Biochemist: The target is peptide methionine sulfoxide reductase MsrA: MSDASHDDELETATLGGGCFWCVEAVLKELDGVRSVTSGYAGGHVEDPSYEAVCRGETGHAEVVQVAFAPETIAFRDLLEVFFTIHTPTTLNREGPDVGSQYRSAVYYHNDEQRRVVESVIGELEPLYDDDIVTEVEPLETFYPAEEYHQDYFDKNPSDTYCTVNVNPKLSKLREKHAELLA

The starting design is a 70-residue minibinder: MLEEFEEFMEEHIDSMTEEEMLEFFKLFAIFFIKDVEEKTDSEKEIDKAAEELDKAQKKFFKEFDERKKR

Computed backbone of the complex, before any changes:
Amino acid sequence: MSDASHDDELETATLGGGCFWCVEAVLKELDGVRSVTSGYAGGHVEDPSYEAVCRGETGHAEVVQVAFAPETIAFRDLLEVFFTIHTPTTLNREGPDVGSQYRSAVYYHNDEQRRVVESVIGELEPLYDDDIVTEVEPLETFYPAEEYHQDYFDKNPSDTYCTVNVNPKLSKLREKHAELLA
Amino acid sequence: MLEEFEEFMEEHIDSMTEEEMLEFFKLFAIFFIKDVEEKTDSEKEIDKAAEELDKAQKKFFKEFDERKKR
């Protein structure tokens, strides 16, 4: 019997909460998250380019696909961080990022994920003055974004966008969920 | 600030690449929304301002596409 087999068991989640550079940067800091891939989901265009998604022509949300070890971080814990770092009550906007590609979304991989996300939303709803508008739908196809977009914050930590938008979300993560950090 | 955005775009759209335009839109939106947030606590007013910016940006995406055909 080996504890190593438990560390190799991974689950996958697909989450959209604004610009995928921001969500990637935050979720990568969590203990038990093994990879975060930025991409697109929920729309109707196959193999979309970043530019087409940014123009709002594809129906896709910017998302991240997260591989995580459930023995280290539960899907529910991952969702709690996710909902902490974005505003799930604004339709087609995340702070200053305006457009349907920035909408709050969870694309579930199985029925258990659906039940967990609905439970988390139900617990959070009383905390907001407005309704939570997160799109909760089954995942159809995830399209990885171009390699340039992967690990963007790591590659460009001094970029103006990152300084203004990513750093505050990282600060909130460290304030609210320090126990989950790697 | 929206009128200034539109005047700038009318003046410069012919000399911008798509990448430059997208970068400008992202940066402008940050300062535009923060400026609105400094003037009101109303989420409805912030959302309305954001919708007006979105409409303006989409107008210039159409204009950009049309000018590229010329």

Where do they meet?

Structural biologist: Every structure and every verdict on binding here comes from computation rather than measurement. Binder helices 2 and 3 face a site that includes the target's helical residues Y50, E51, C54 and R55, loop residues R93, P96 and V98, and another helical patch at T160, Y161, V164 and N165. Each step is made from and compared with the best design so far, the reference.

Biochemist: The first step is L22I, in helix 2, where leucine rests against target E51 and C54. What happens?

Structural biologist: It outperforms the starting design in silico and becomes the reference. Isoleucine keeps both partners, and binder K26 gains contact with target Y161. The different branching may seat the helix better.

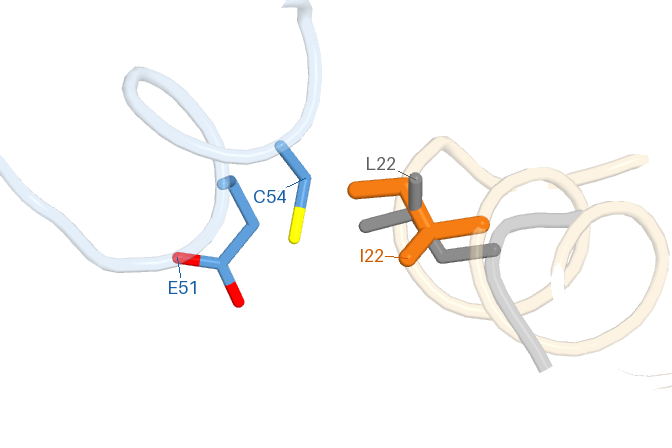
L22I beside target E51 and C54, with the old side chain gray, the new one orange and target residues blue. Each close-up shows one of several predicted models, with close polar atoms joined by dashes; the text follows the consensus of the predictions, so the two can differ.

Biochemist: What about F61V, in helix 3? The phenylalanine lies against target R55.

Structural biologist: The calculation disfavors it, so F61 stays. Valine still reaches R55, but probably covers the long arginine side chain less well than a flat ring does.

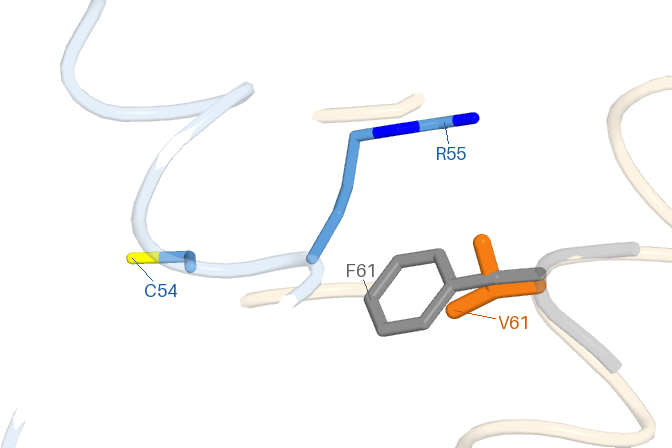
F61V with target C54 and R55.

Biochemist: And E18N+I30W, in helix 2? E18 touches target E51 and forms a salt bridge with R55, while I30 sits among target P96, Y161 and V164.

Structural biologist: The pair is predicted to diminish binding and is dropped. N18 has a hydrogen bond to R55 in place of the bridge. W30 keeps P96 and V164 and hydrogen-bonds to target N165, but both it and binder K26 lose Y161. Those losses may outweigh a new bridge from binder E37 to target R93, though neither mutation can be singled out.

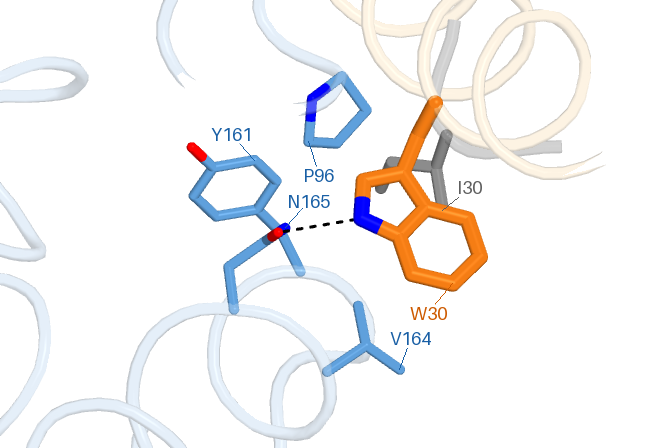
I30W among target P96, Y161, V164 and N165.

Biochemist: In helix 3, I46 only grazes target R93. How does I46W fare?

Structural biologist: It underperforms badly in silico, and I46 stays. Tryptophan does press against target R93 and G95, but binder E43 now sits near the similarly negative target D130. The bulky ring may force a less suitable fit against the loop, despite the added contact.

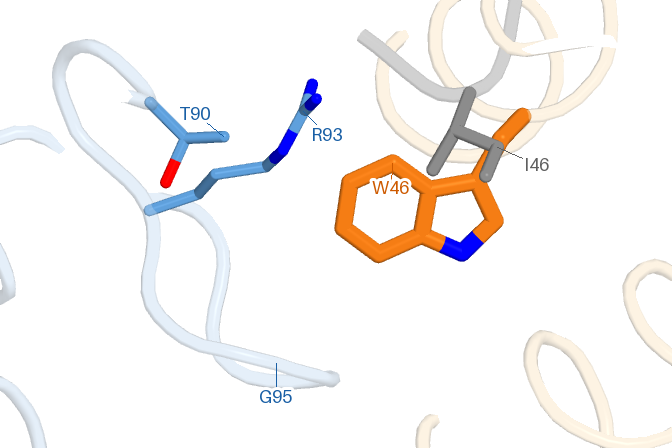
I46W with target T90, R93 and G95.

Biochemist: K34E reverses a charge in helix 2, where lysine just brushes target V164. Does it matter?

Structural biologist: The calculation is about indifferent, and the reference stands. Glutamate finds no consistent partner, suggesting that this position lies at the margin of the interface.

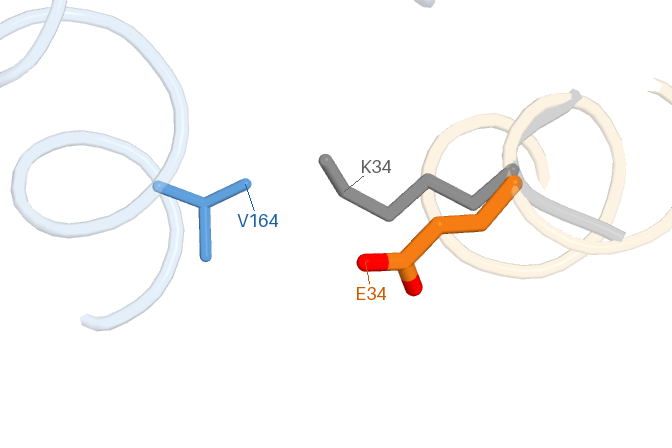
K34E near target V164.

Biochemist: What about I22R, replacing the isoleucine against target E51 and C54?

Structural biologist: It is disfavored by the calculation, so I22 remains. Arginine keeps those contacts and adds target Y50, and binder E19 is no longer close to the negative E51. These apparent gains don't explain the result. Perhaps a compact hydrophobic residue suits a spot where a charge would be partly buried.

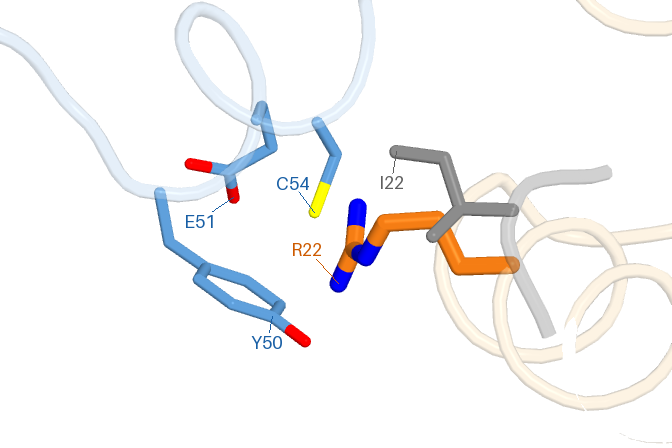
I22R with target Y50, E51 and C54.

Biochemist: Next is K62R+D65E, in helix 3. K62 has no lasting target contact, and D65 forms a salt bridge with target R55.

Structural biologist: Together they are predicted to boost binding, and both join the reference. R62 still has no regular partner. E65 keeps the bridge, although it lies near the negative target E57, and binder I30 picks up target N165. Glutamate's extra reach might improve the bridge, but the two mutations' effects aren't separated.

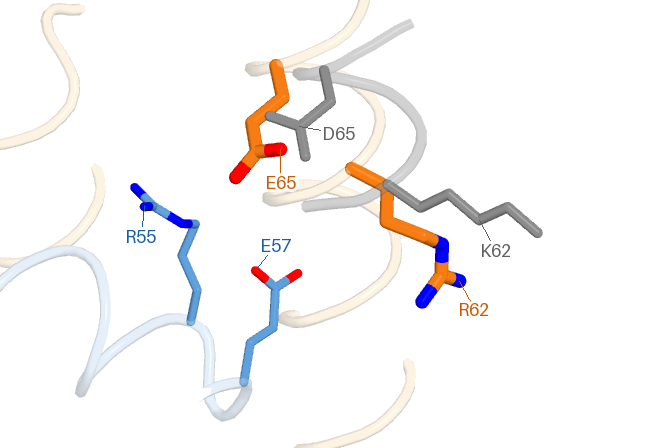
K62R+D65E with target R55 and E57.

Biochemist: How about L27Y+F61W? L27, in helix 2, leans on target T160 and Y161, and F61 on target C54 and R55.

Structural biologist: The calculation strongly disfavors this pair, and neither is kept. Y27 retains its neighbors and adds a hydrogen bond to target D159. However, W61 loses C54, binder I30 loses Y161, and binder E18 approaches the like charge of target E51. One or both larger rings may disturb the surrounding packing.

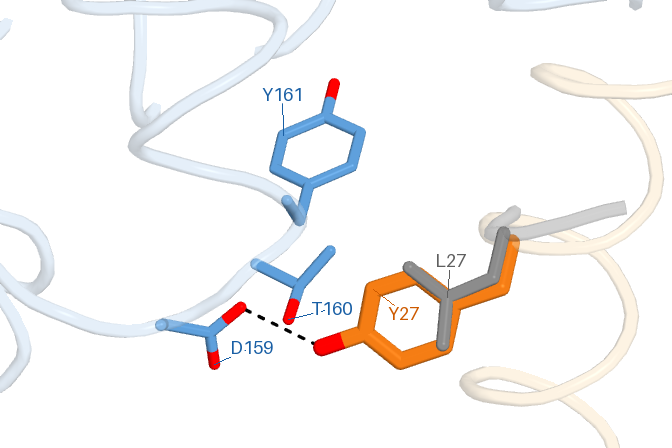
L27Y beside target D159, T160 and Y161.

Biochemist: E43Q neutralizes a helix 3 glutamate that has a salt bridge to target R93. What follows?

Structural biologist: It outperforms the reference in silico and is carried forward. Glutamine only skims target T90, R93 and D130, so the contacts offer no clear explanation. Possibly removing a negative charge near D130 is worth more than the bridge.

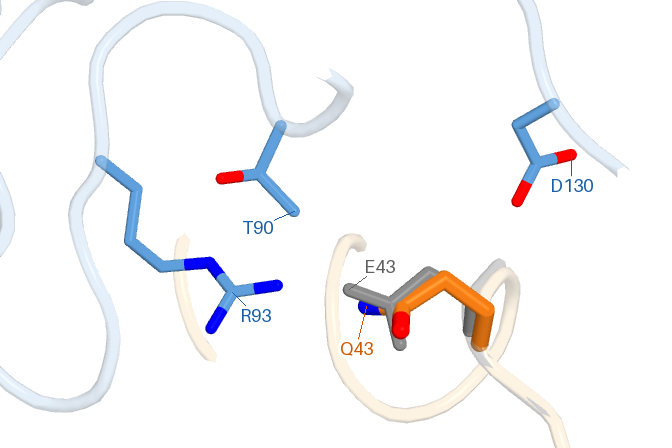
E43Q with target T90, R93 and D130.

Biochemist: And A50G+F61Y, both in helix 3? A50 nestles against target R93 and V98, while F61 covers target C54 and R55.

Structural biologist: Predicted binding diminishes, so the reference holds. Glycine scarcely reaches V98, which binder L53 now contacts, and tyrosine keeps both of the ring's partners. Losing alanine's methyl group could cost packing and helix stability, but the added hydroxyl may also contribute.

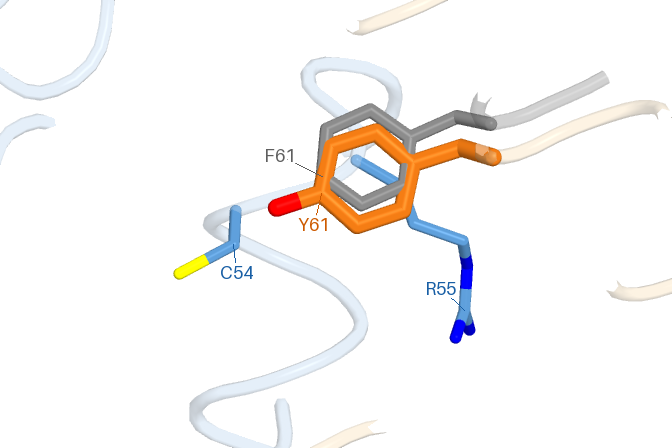
F61Y against target C54 and R55.

Biochemist: What does E18K do? That glutamate lies against target E51 and pairs with R55.

Structural biologist: It is predicted to diminish binding sharply and is discarded. Lysine forms a salt bridge with E51 instead of R55, and binder I22 loses its hold on target E51 and C54. Switching partners seems to shift this end of helix 2, so one salt bridge need not substitute for another.

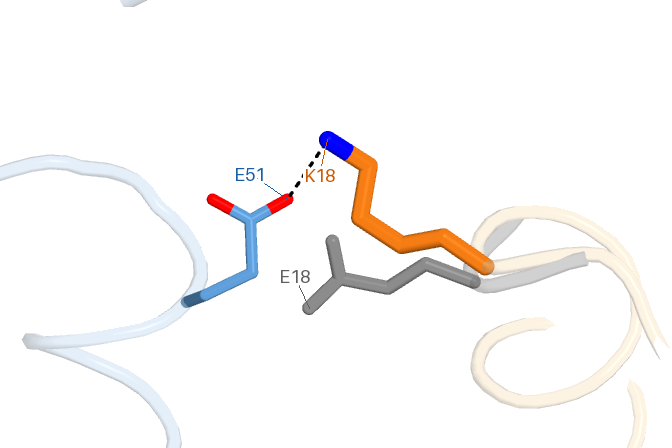
E18K with target E51, the old binder laid onto the new pose.

Biochemist: Take A29G+I46V. A29, in helix 2, has only glancing contact with target P96, as I46 has with target R93.

Structural biologist: The result is roughly a tie in silico, and neither is adopted. Both smaller residues keep those faint contacts. Elsewhere, binder K26 bridges to target D97, binder Q43 hydrogen-bonds to target D130, and binder L53 meets target V98, without net benefit. Positions 29 and 46 probably carry little of the interface.

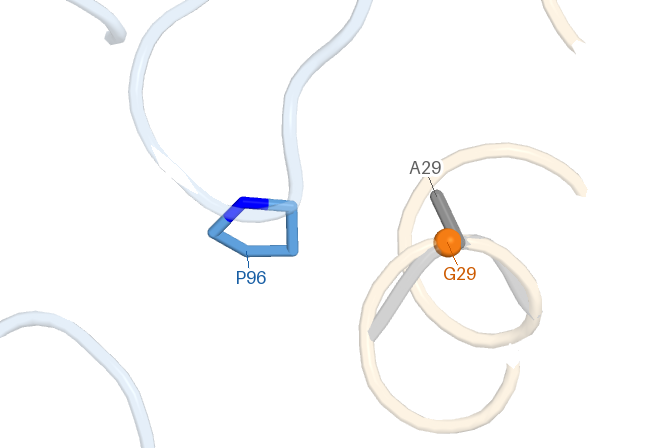
A29G near target P96.

Biochemist: What about A50G+E65L? The alanine contacts target R93 and V98, and the glutamate bridges to target R55.

Structural biologist: It falls far below the reference in the calculation and is set aside. The binder cannot be placed reliably, so there are no new contacts to describe. Leucine cannot form the salt bridge, and that loss may compound any cost of glycine.

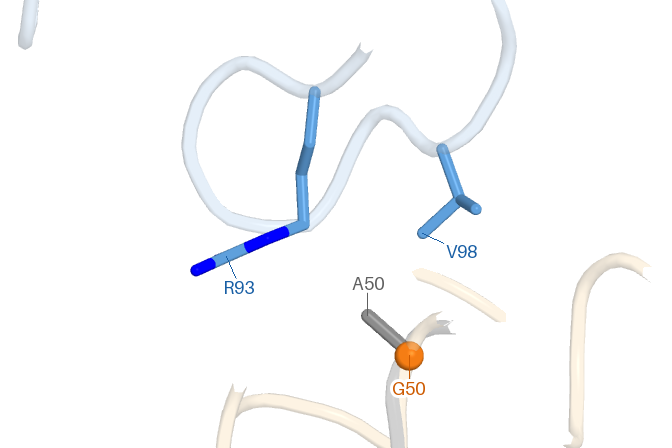
A50G with target R93 and V98, the variant laid onto the earlier design's pose.

Biochemist: Then L27S+A50I? L27 sits on target T160 and Y161, and A50 on target R93 and V98.

Structural biologist: This pair underperforms by a wide margin in silico and isn't kept. Its position on the target is uncertain. Serine could give up hydrophobic packing, while isoleucine could crowd the loop, and either might be responsible.

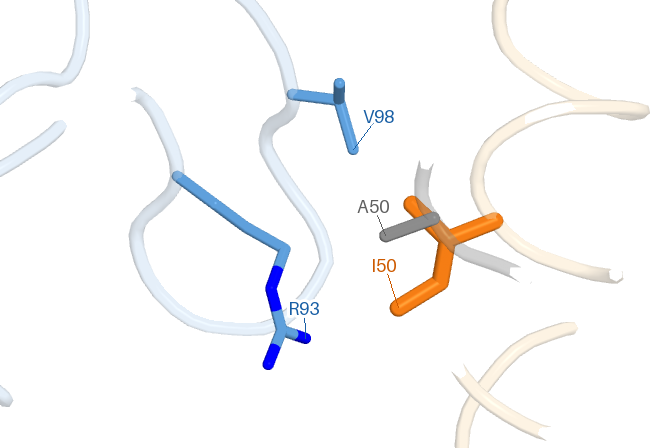
A50I with target R93 and V98.

Biochemist: F61L+E65L replaces both the ring against target C54 and R55 and the glutamate paired with R55. How does it compare?

Structural biologist: It is heavily disfavored by the calculation, leaving the reference unchanged. Both leucines touch R55, but position 61 loses C54 and position 65 its salt bridge, while binder K26 gains a bridge to target D97. Aliphatic contact appears to be a poor replacement for a ring and a negative charge around this arginine.

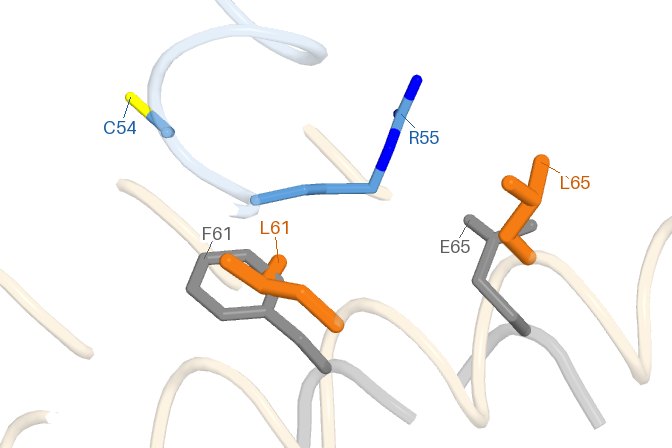
F61L+E65L beside target C54 and R55.

Biochemist: What does A50Q do on its own, at the alanine facing target R93 and V98?

Structural biologist: Predicted binding drops steeply, so A50 stays. No trustworthy arrangement of the complex emerges. This time the effect belongs to position 50 alone, and a likely reason is that the space against the loop cannot accommodate a long polar side chain.

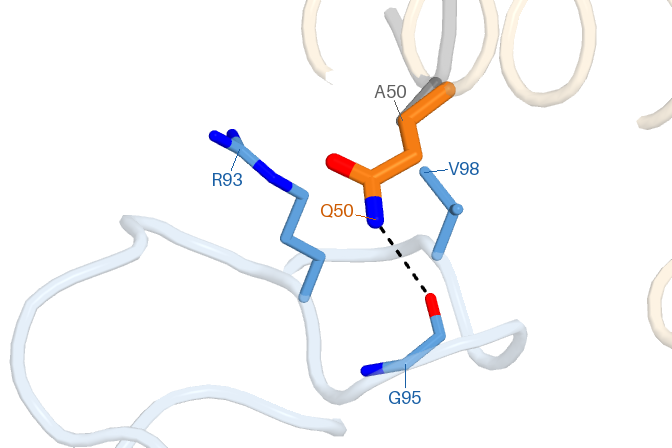
A50Q with target R93, G95 and V98.

Biochemist: And E19P? This glutamate, early in helix 2, sits near the like charge of target E51.

Structural biologist: Predicted binding is about unchanged, and E19 is retained. Proline makes only light contact with E51. The repulsion may matter little, and proline is often tolerated near the start of a helix.

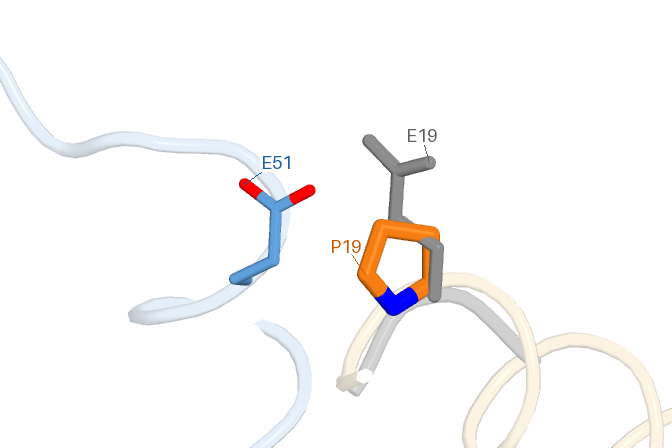
E19P near target E51.

Biochemist: Which design comes out best overall?

Structural biologist: The one carrying L22I+E43Q+K62R+D65E. It far outperforms the start in silico, and its interface is predicted with confidence.

Its sequence is: MLEEFEEFMEEHIDSMTEEEMIEFFKLFAIFFIKDVEEKTDSQKEIDKAAEELDKAQKKFFREFEERKKR

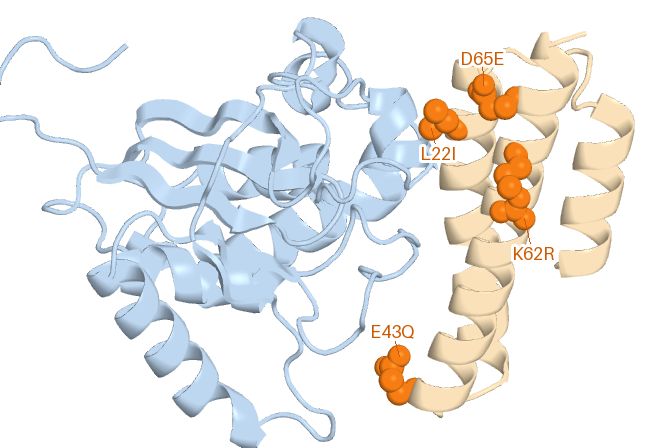
The final complex, with the target pale blue, the binder pale orange and side chains that differ from the start as orange spheres.

Biochemist: So what does this target want from a binder?

Structural biologist: The predictions favor surrounding target R55 with glutamates at binder positions 18 and 65 and a phenylalanine at 61, which also reaches target C54. Along helix 2 they favor medium-sized hydrophobic residues: I22 against target E51 and C54, L27 against T160 and Y161, and I30 among P96, Y161, V164 and N165. Against target R93 and V98 they favor a small alanine at 50, with neutral glutamine at 43 while binder D47 supplies a salt bridge to R93.

They disfavor a positive charge at 18 or 22, tryptophan at 46, glutamine at 50 and valine at 61. The case for keeping L27, I30 and an acid at 65 is less direct, since those changed only in paired mutations. Positions 19, 29 and 34 look more forgiving. Overall, the calculations favor keeping the snug packing and the acids around R55 over adding bulk to gain contacts.